# Shaping a minibinder against a Solanum germin-like protein

The target is a germin-like protein from Solanum, or possibly one domain of it. The site is a stretch of strands and adjoining loops, rich in aromatic, aliphatic and proline side chains.

Target sequence: MLTTYRAQHSGISLVQIDYAPYGLNPPHTHPRGTEVLTVLEGTLYVGFVLSNPGPNMKNKLFTKILHPGDVFVFPIGLIHFQFNVGKTKAVAFLWT

Starting binder, 64 residues: QPTLKEQEEGAREFFKALGNEKPAEEFLKGLRKPQDTPEERKEHAEAFIKAMKKANPDFHIEFQ

Predicted starting complex, target first:
């Protein structure tokens, strides 16, 4: 379930996202630029795939576990996900 | 909110970028199933984790 509070100035917007227990926001991308996520409540596991241009190099998966107060940046154009690994609700803000 | 089609496309691109689209098929099937209860969501998340481990053996995550 998503609860949205939106403030916008000069193309910057703020969204609150609620993640149900064990809820997965599956891999996706946005047409907008860099996204900054901060966790207010609960635990979020987040990640994205980073391109490796070298020969015989596979793309890298970057992941992190976020706790309240932690901040994570999703680079522009990269496919990413958020996953609530806990049995309680998680709450985050997303700046775009 | 993303549509089911957008979720499927994103997941396919994600696992293709990891170099192995095939492990995602069980996860993709799960996108069409109900996720109304914690047990249903956990089952879907387990399919995601399994697909991630096959695509990236160093991947590790545990439920709390």
């Amino acid at each position: 379930m998503l609860t949205t509070y939106r403030a916008q100035h000069s193309g910057i917007s703020l969204v609150q996202i609620d993640y149900a227990p064990y809820g997965l926001n599956p891999p996706h991308t946005h047409p907008r630029g860099t996204e900054v996520l901060t966790v207010l409540e609960g635990t979020l596991y987040v990640g994205f795939v980073l391109s490796n241009p070298g020969p015989n190099m596979k793309n890298k998966l970057f992941t992190k576990i976020l706790h309240p107060g932690d901040v994570f940046v999703f680079p522009i154009g990269l496919i990413h996900f958020q996953f609530n690994v806990g049995k309680t609700k998680a709450v985050a803000f997303l700046w775009t | 909110q993303p549509t089911l089609k957008e979720q499927e496309e994103g997941a396919r691109e994600f696992f293709k970028a990891l170099g192995n689209e095939k492990p995602a098929e069980e996860f993709l099937k799960g996108l069409r199933k109900p996720q109304d209860t914690p047990e249903e969501r956990k089952e879907h998340a387990e399919a995601f984790i399994k697909a991630m481990k096959k695509a990236n053996p160093d991947f590790h995550i545990e439920f709390q």

Every structure and outcome here is inferred from computer prediction, not measured. Each mutant is built on the incumbent, the best design so far, and compared with it.

## 1. A11->S

Binder A11, in the first helix, only grazes target P27. What does serine do in its place?

The modelled interface improves, and this mutant becomes the incumbent. S11 forms a backbone-to-backbone hydrogen bond with target P27. Since that bond does not use the hydroxyl, serine probably helps by adjusting how the helix sits.

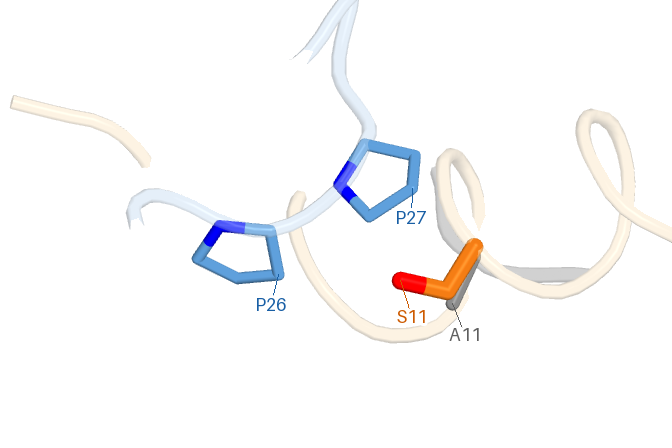
A11->S, with the old side chain gray, the new one orange, and target P26 and P27 blue. Dashes in these pictures mark polar contacts in a single prediction; the discussion ignores those that don't recur across predictions.

## 2. F14->W/F48->E

Binder F14, in the first helix, lies against target P27, V49, L61, I79 and F81; binder F48, in the third, covers target L24, P27 and F81. How do a larger ring and an acid fare?

The predicted effect is strongly negative, and the binder cannot be placed reliably. Crowding by tryptophan or burial of glutamate's charge could be responsible.

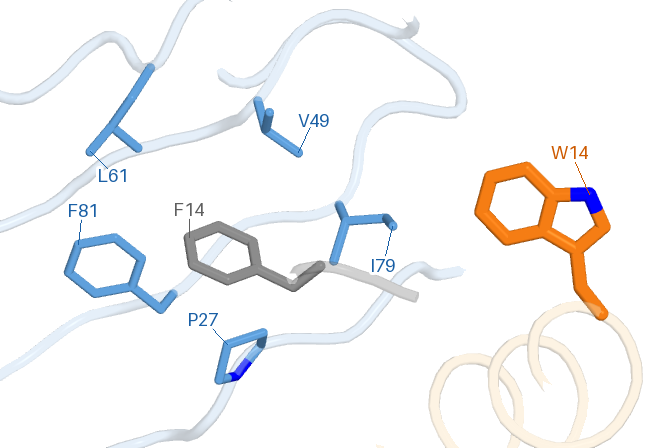
F14->W, laid onto the earlier pose, among target P27, V49, L61, I79 and F81.

## 3. F14->Q

What if binder F14 alone changes, offering glutamine to that same hydrophobic patch?

The modelled interaction gets weaker. Q14 keeps target P27, V49 and I79 but loses L61 and F81, and binder A17 leaves target V49. In this setting, the slimmer polar side chain seems to leave part of the patch uncovered.

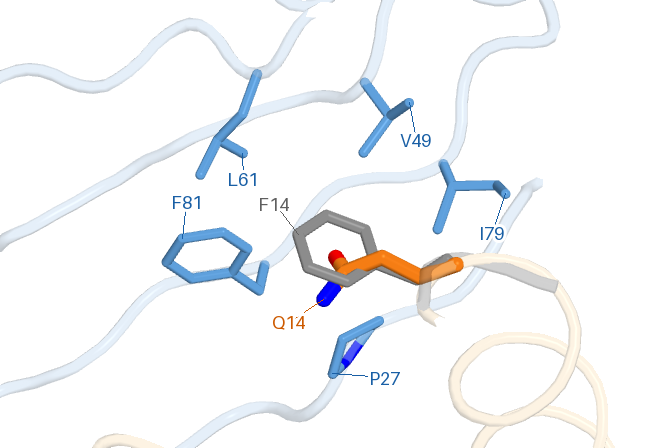
F14->Q beside target P27, V49, L61, I79 and F81.

## 4. F63->Y

In the binder's tail, F63 rests on target Y22 and F83. Does adding a hydroxyl matter?

It is expected to hurt. Y63 leaves both rings and only brushes target V85, while binder Q64 stops packing against target T43 and V85. The polar tip may be hard to accommodate where phenylalanine sits.

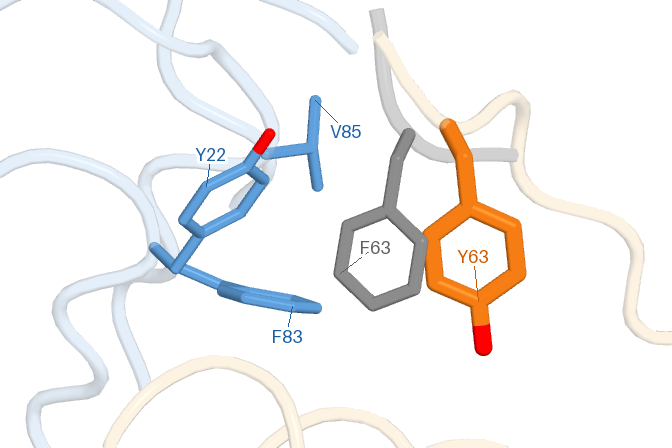
F63->Y with target Y22, F83 and V85.

## 5. L31->I/R41->Y/E62->H

Binder L31, in the second helix, touches target P26, and tail residue E62 skims target V85. Binder R41, in the third helix, meets target A20 and Y22 and hydrogen-bonds to the backbone of P21. What comes of replacing all three?

The predicted effect is about neutral, so the incumbent stays. I31 and H62 keep their predecessors' contacts. Y41 retains target A20 and Y22 and bonds to the backbone of target M1 instead, plausibly an even trade.

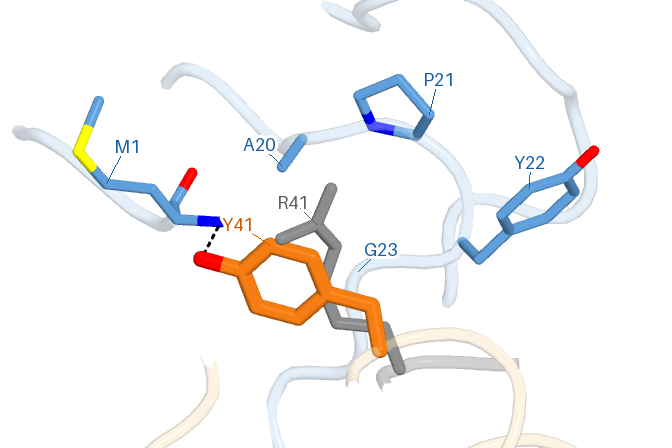
R41->Y near target M1, A20, P21, Y22 and G23.

## 6. R41->G/I61->M

Suppose binder R41 gives up the side chain that reaches target A20, P21 and Y22, while tail residue I61, against target Y45, I65 and V85, becomes methionine. What follows?

The modelled interface deteriorates. G41 scarcely reaches target Y22, and M61 keeps target Y45 and V85 but not I65. Lost packing, the missing hydrogen bond to target P21 and a more flexible helix could each contribute.

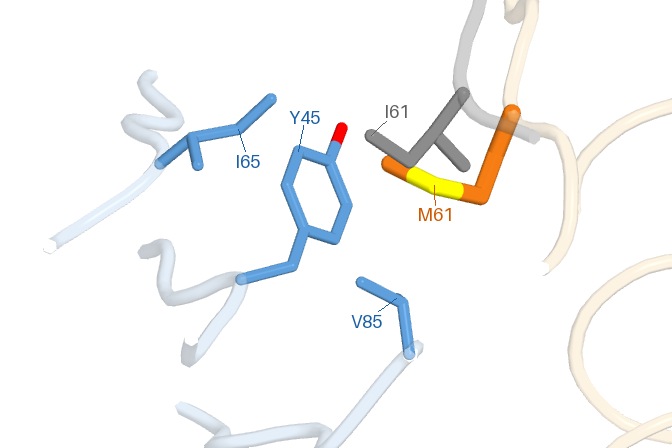
I61->M alongside target Y45, I65 and V85.

## 7. F63->Q

How does glutamine compare with binder F63 against the rings of target Y22 and F83?

This change weakens the modelled interaction. Q63 finds no stable partner, and neighbouring Q64 loses its packing and backbone hydrogen bond with target V85. A nonpolar side chain at 63 probably helps hold the tail down.

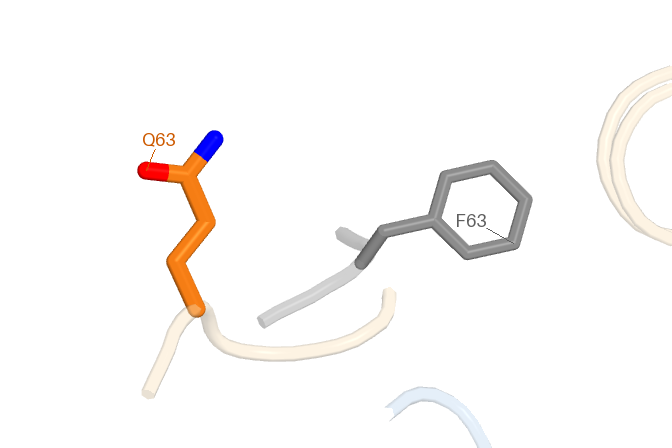
F63->Q, with the old binder laid onto the new pose.

## 8. F48->V

Binder F48 spans target L24, P27 and F81. What happens with valine, still hydrophobic but smaller?

The modelled interaction gets much weaker. V48 touches target L24 and F83 but misses P27 and F81. Binder S11 also loses its bond to target P27, and binder M52 leaves target L61, suggesting that the ring helps position its neighbours.

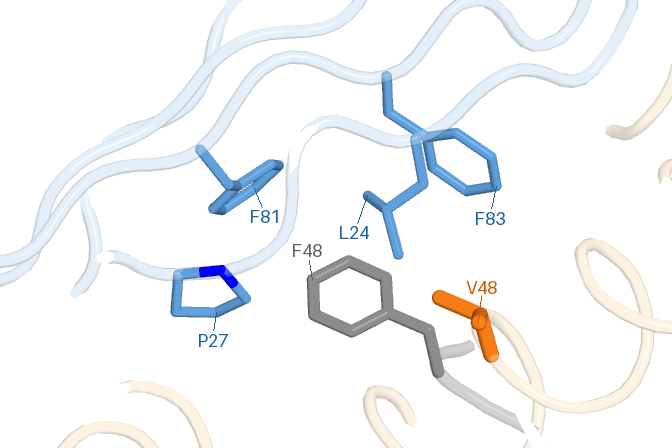
F48->V among target L24, P27, F81 and F83.

## 9. Q1->M

The binder's first residue, Q1, makes only glancing contact with target L2. Does methionine make a difference?

The modelled interaction is essentially unchanged, and the change is not kept. Binder M1 settles against target L2 and T4, while binder Q64 loses target T43. Contacts at a presumably mobile chain end may be worth little.

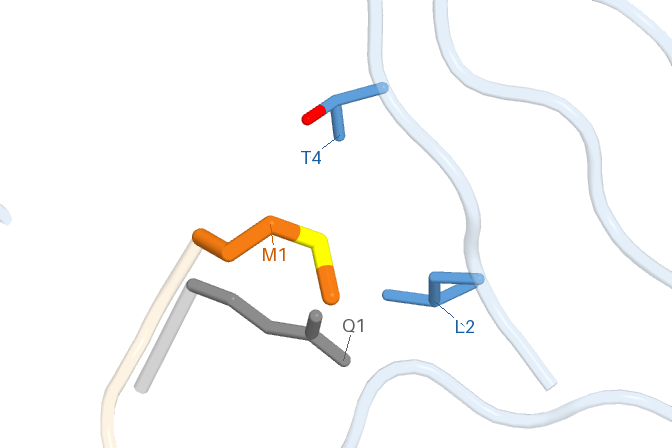
Q1->M next to target L2 and T4.

## 10. P2->H/S11->M/L18->V

Binder P2, in the opening loop, touches target H28. In the first helix, S11 bonds to target P27 and L18 meets target V49. What do these changes do together?

They are expected to hurt greatly, and no dependable pose emerges. Methionine might crowd the close backbone approach at position 11, but there are no contacts to separate its role from the others.

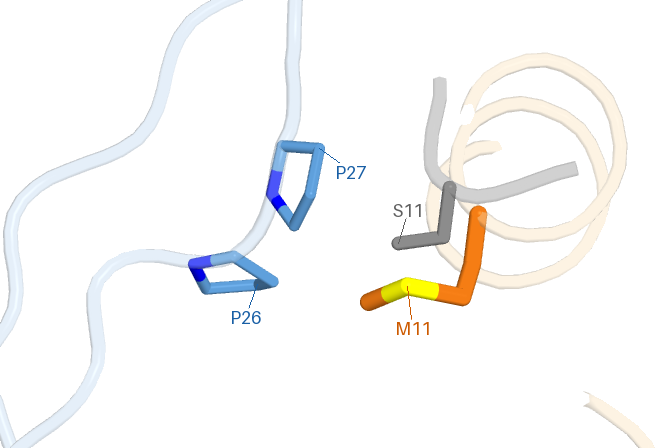
S11->M beside target P26 and P27.

## 11. F48->A

What if binder F48, over target L24, P27 and F81, is trimmed to alanine?

The predicted effect is negative. A48 just grazes target L24, and binder M52 again loses target L61, consistent with a missing hydrophobic anchor. Alanine costs less than valine, so size is not everything; its greater comfort in a helix may explain the difference.

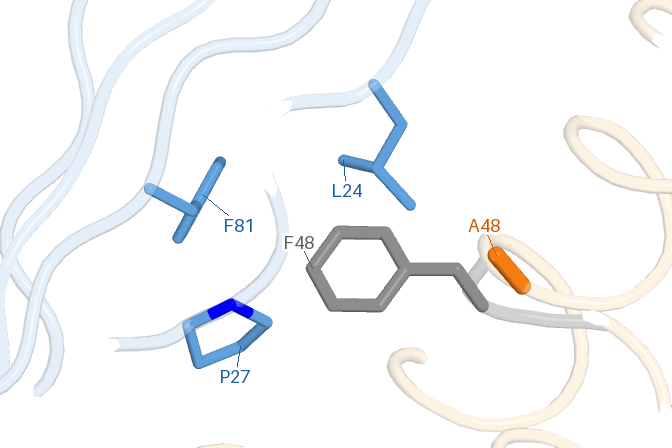
F48->A with target L24, P27 and F81.

## 12. P2->L/F63->L

Binder P2 sits against target H28, and binder F63 against target Y22 and F83. How does leucine serve at both ends?

The modelled interaction gets stronger, and both changes enter the incumbent. Binder L2 keeps target H28, while L63 holds both target rings and adds V85. Binder Q64 gains a backbone hydrogen bond to target Y22, and binder F48 reaches target F83. Compact, nonpolar leucine may seat the tail better, though neither change is tested alone.

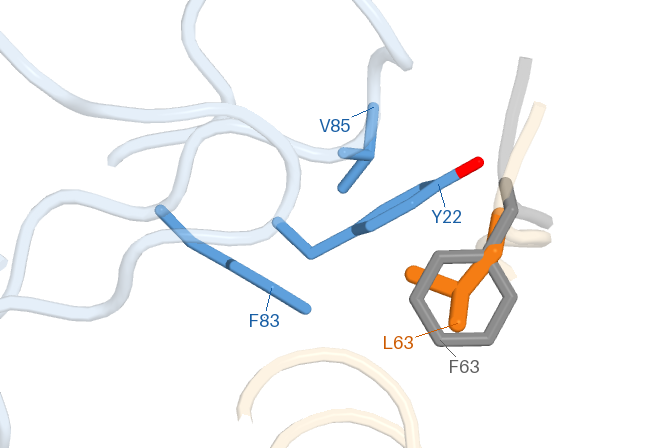
F63->L against target Y22, F83 and V85.

## 13. F14->Q/F27->L/A45->G

Now each helix takes a change. Binder F14 covers the patch around target V49, F27 touches target L24 and P27, and A45 meets target F83. Where does this mutant land?

The modelled interface deteriorates sharply. Q14 loses target L61 and F81, L27 has no consistent contact, and G45 hardly reaches target F83. Thinning the packing in several places at once probably compounds the cost.

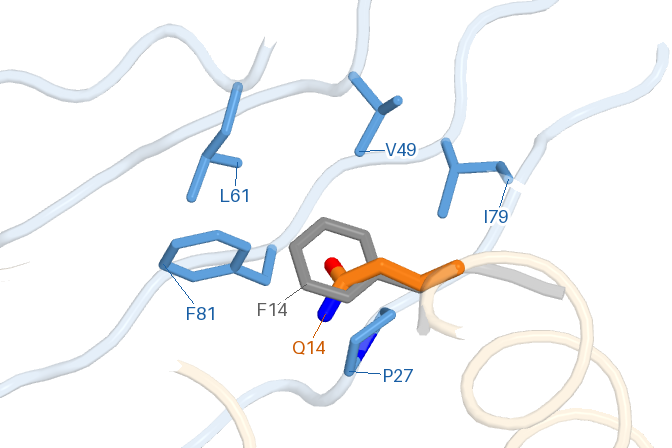
F14->Q amid target P27, V49, L61, I79 and F81.

## 14. F48->L/N56->Q

Binder F48 now contacts target L24, P27, F81 and F83, while loop residue N56 brushes target L61. What do leucine and glutamine bring?

The pair is expected to hurt. L48 keeps only target L24 and F83, and Q56 merely skims target N59 and L61. As with valine, binder S11 loses its bond and M52 leaves target L61, making position 48 the likelier cause.

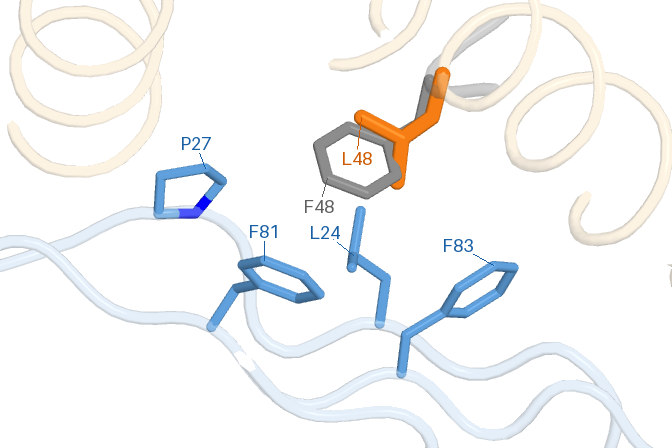
F48->L beside target L24, P27, F81 and F83.

## 15. S11->A

Binder S11 still bonds to the backbone of target P27. With both new leucines in place, what does restoring alanine do?

It makes the modelled interaction weaker. The bond disappears and A11 only grazes the proline, supporting the idea that serine favors a close backbone approach.

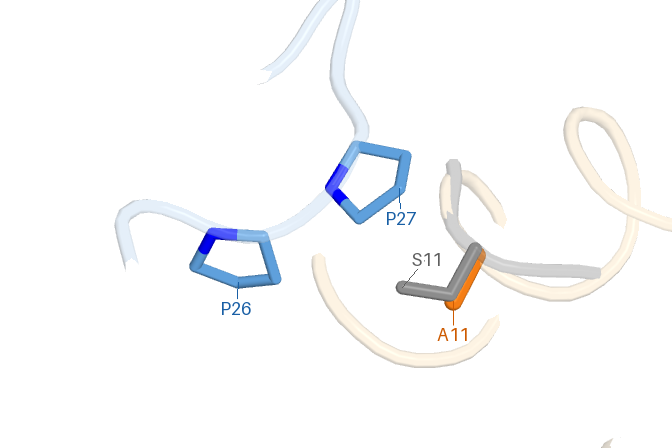
S11->A near target P26 and P27.

## 16. Q7->R/F14->Y

In the binder's first helix, Q7 leans on target P26 and F14 on target P27, V49, L61, I79 and F81. How do arginine and tyrosine compare?

Their predicted effect is negative. R7 keeps target P26, but Y14 loses target L61 and F81, and binder L18 leaves target V49. The hydroxyl may displace the ring from this nonpolar patch, although arginine could share the blame.

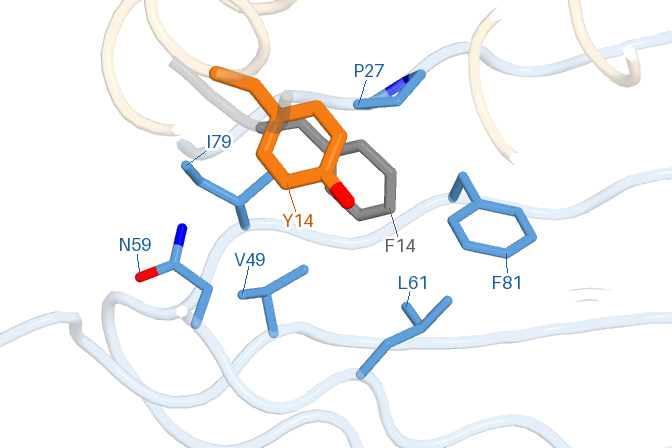
F14->Y with target P27, V49, N59, L61, I79 and F81.

## 17. E13->A/F14->Q/F59->L

Binder E13, in the first helix, brushes target I79; F14 covers the patch that includes target L61 and F81; loop residue F59 rests on target Y45. What does this combination yield?

The modelled interface improves, giving a new incumbent. A13 still only brushes target I79, and Q14 keeps just target P27 and V49, but binder L59 and L18 now both engage target L61. They may cover what phenylalanine vacates, and alanine may steady the helix. Glutamine alone was unfavorable earlier, so context seems to matter, and no single change can claim the gain.

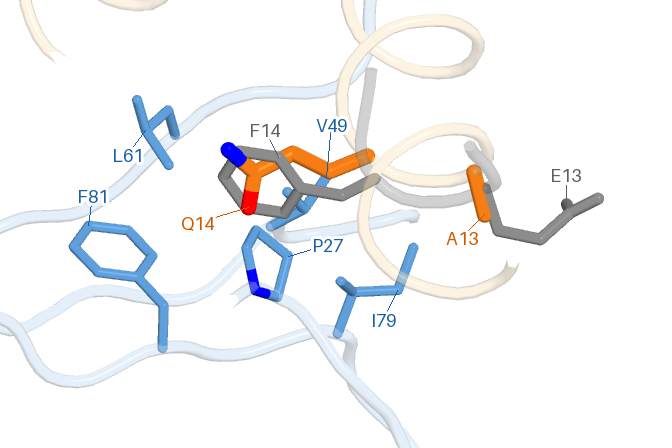
F14->Q and E13->A with target P27, V49, L61, I79 and F81.

## 18. K42->R/I61->L

Binder K42, in the third helix, lies along target Y22, and binder I61 touches target Y45 and F83. What comes of two chemically conservative changes?

The predicted effect is severely negative, with no trustworthy placement of the binder. Altered branching at 61 or a bulkier charged group at 42 might disturb the fit, but no contacts are available to explain it.

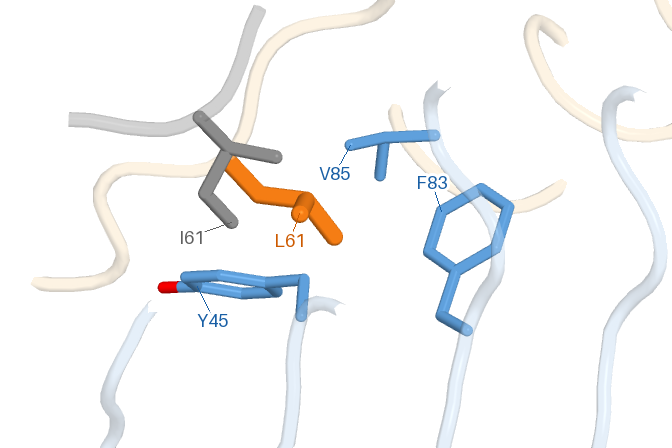
I61->L alongside target Y45, F83 and V85.

## What this target wants

The best design overall is mutant 17, carrying P2->L/A11->S/E13->A/F14->Q/F59->L/F63->L. Its modelled interaction is far stronger than the starting binder's, and its interface is predicted with confidence.

Final sequence: QLTLKEQEEGSRAQFKALGNEKPAEEFLKGLRKPQDTPEERKEHAEAFIKAMKKANPDLHIELQ

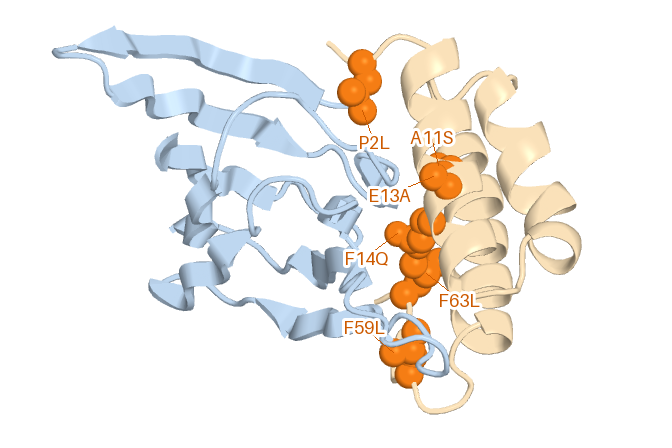
The final complex, with the target pale blue, the binder pale orange, and side chains that differ from the start as orange spheres.

The predictions favor a hydrophobic centre built on phenylalanine at binder position 48, spanning target L24, P27, F81 and F83. Every mutant that replaces it fares worse. Around it, binder A45 and I49 meet target F83, and binder M52 meets target L61 and F81.

At the target's P26 and P27 loop, they favor serine at binder position 11, accompanied by a backbone hydrogen bond. Near target Y22 and F83, they favor a nonpolar residue at binder position 63, leucine or phenylalanine, which appears to support the backbone pairing of binder Q64 with target V85. Binder position 41 seems to suit a long side chain, arginine or tyrosine, that can both pack and hydrogen-bond. Binder I61 is prudent to keep, although it is never changed alone.

Binder position 14 depends on its company: phenylalanine is preferred until glutamine arrives with A13 and L59, when binder leucines cover target L61. The predictions argue against shrinking position 48, putting polar groups at 63, and removing hydrophobic packing without replacing it nearby.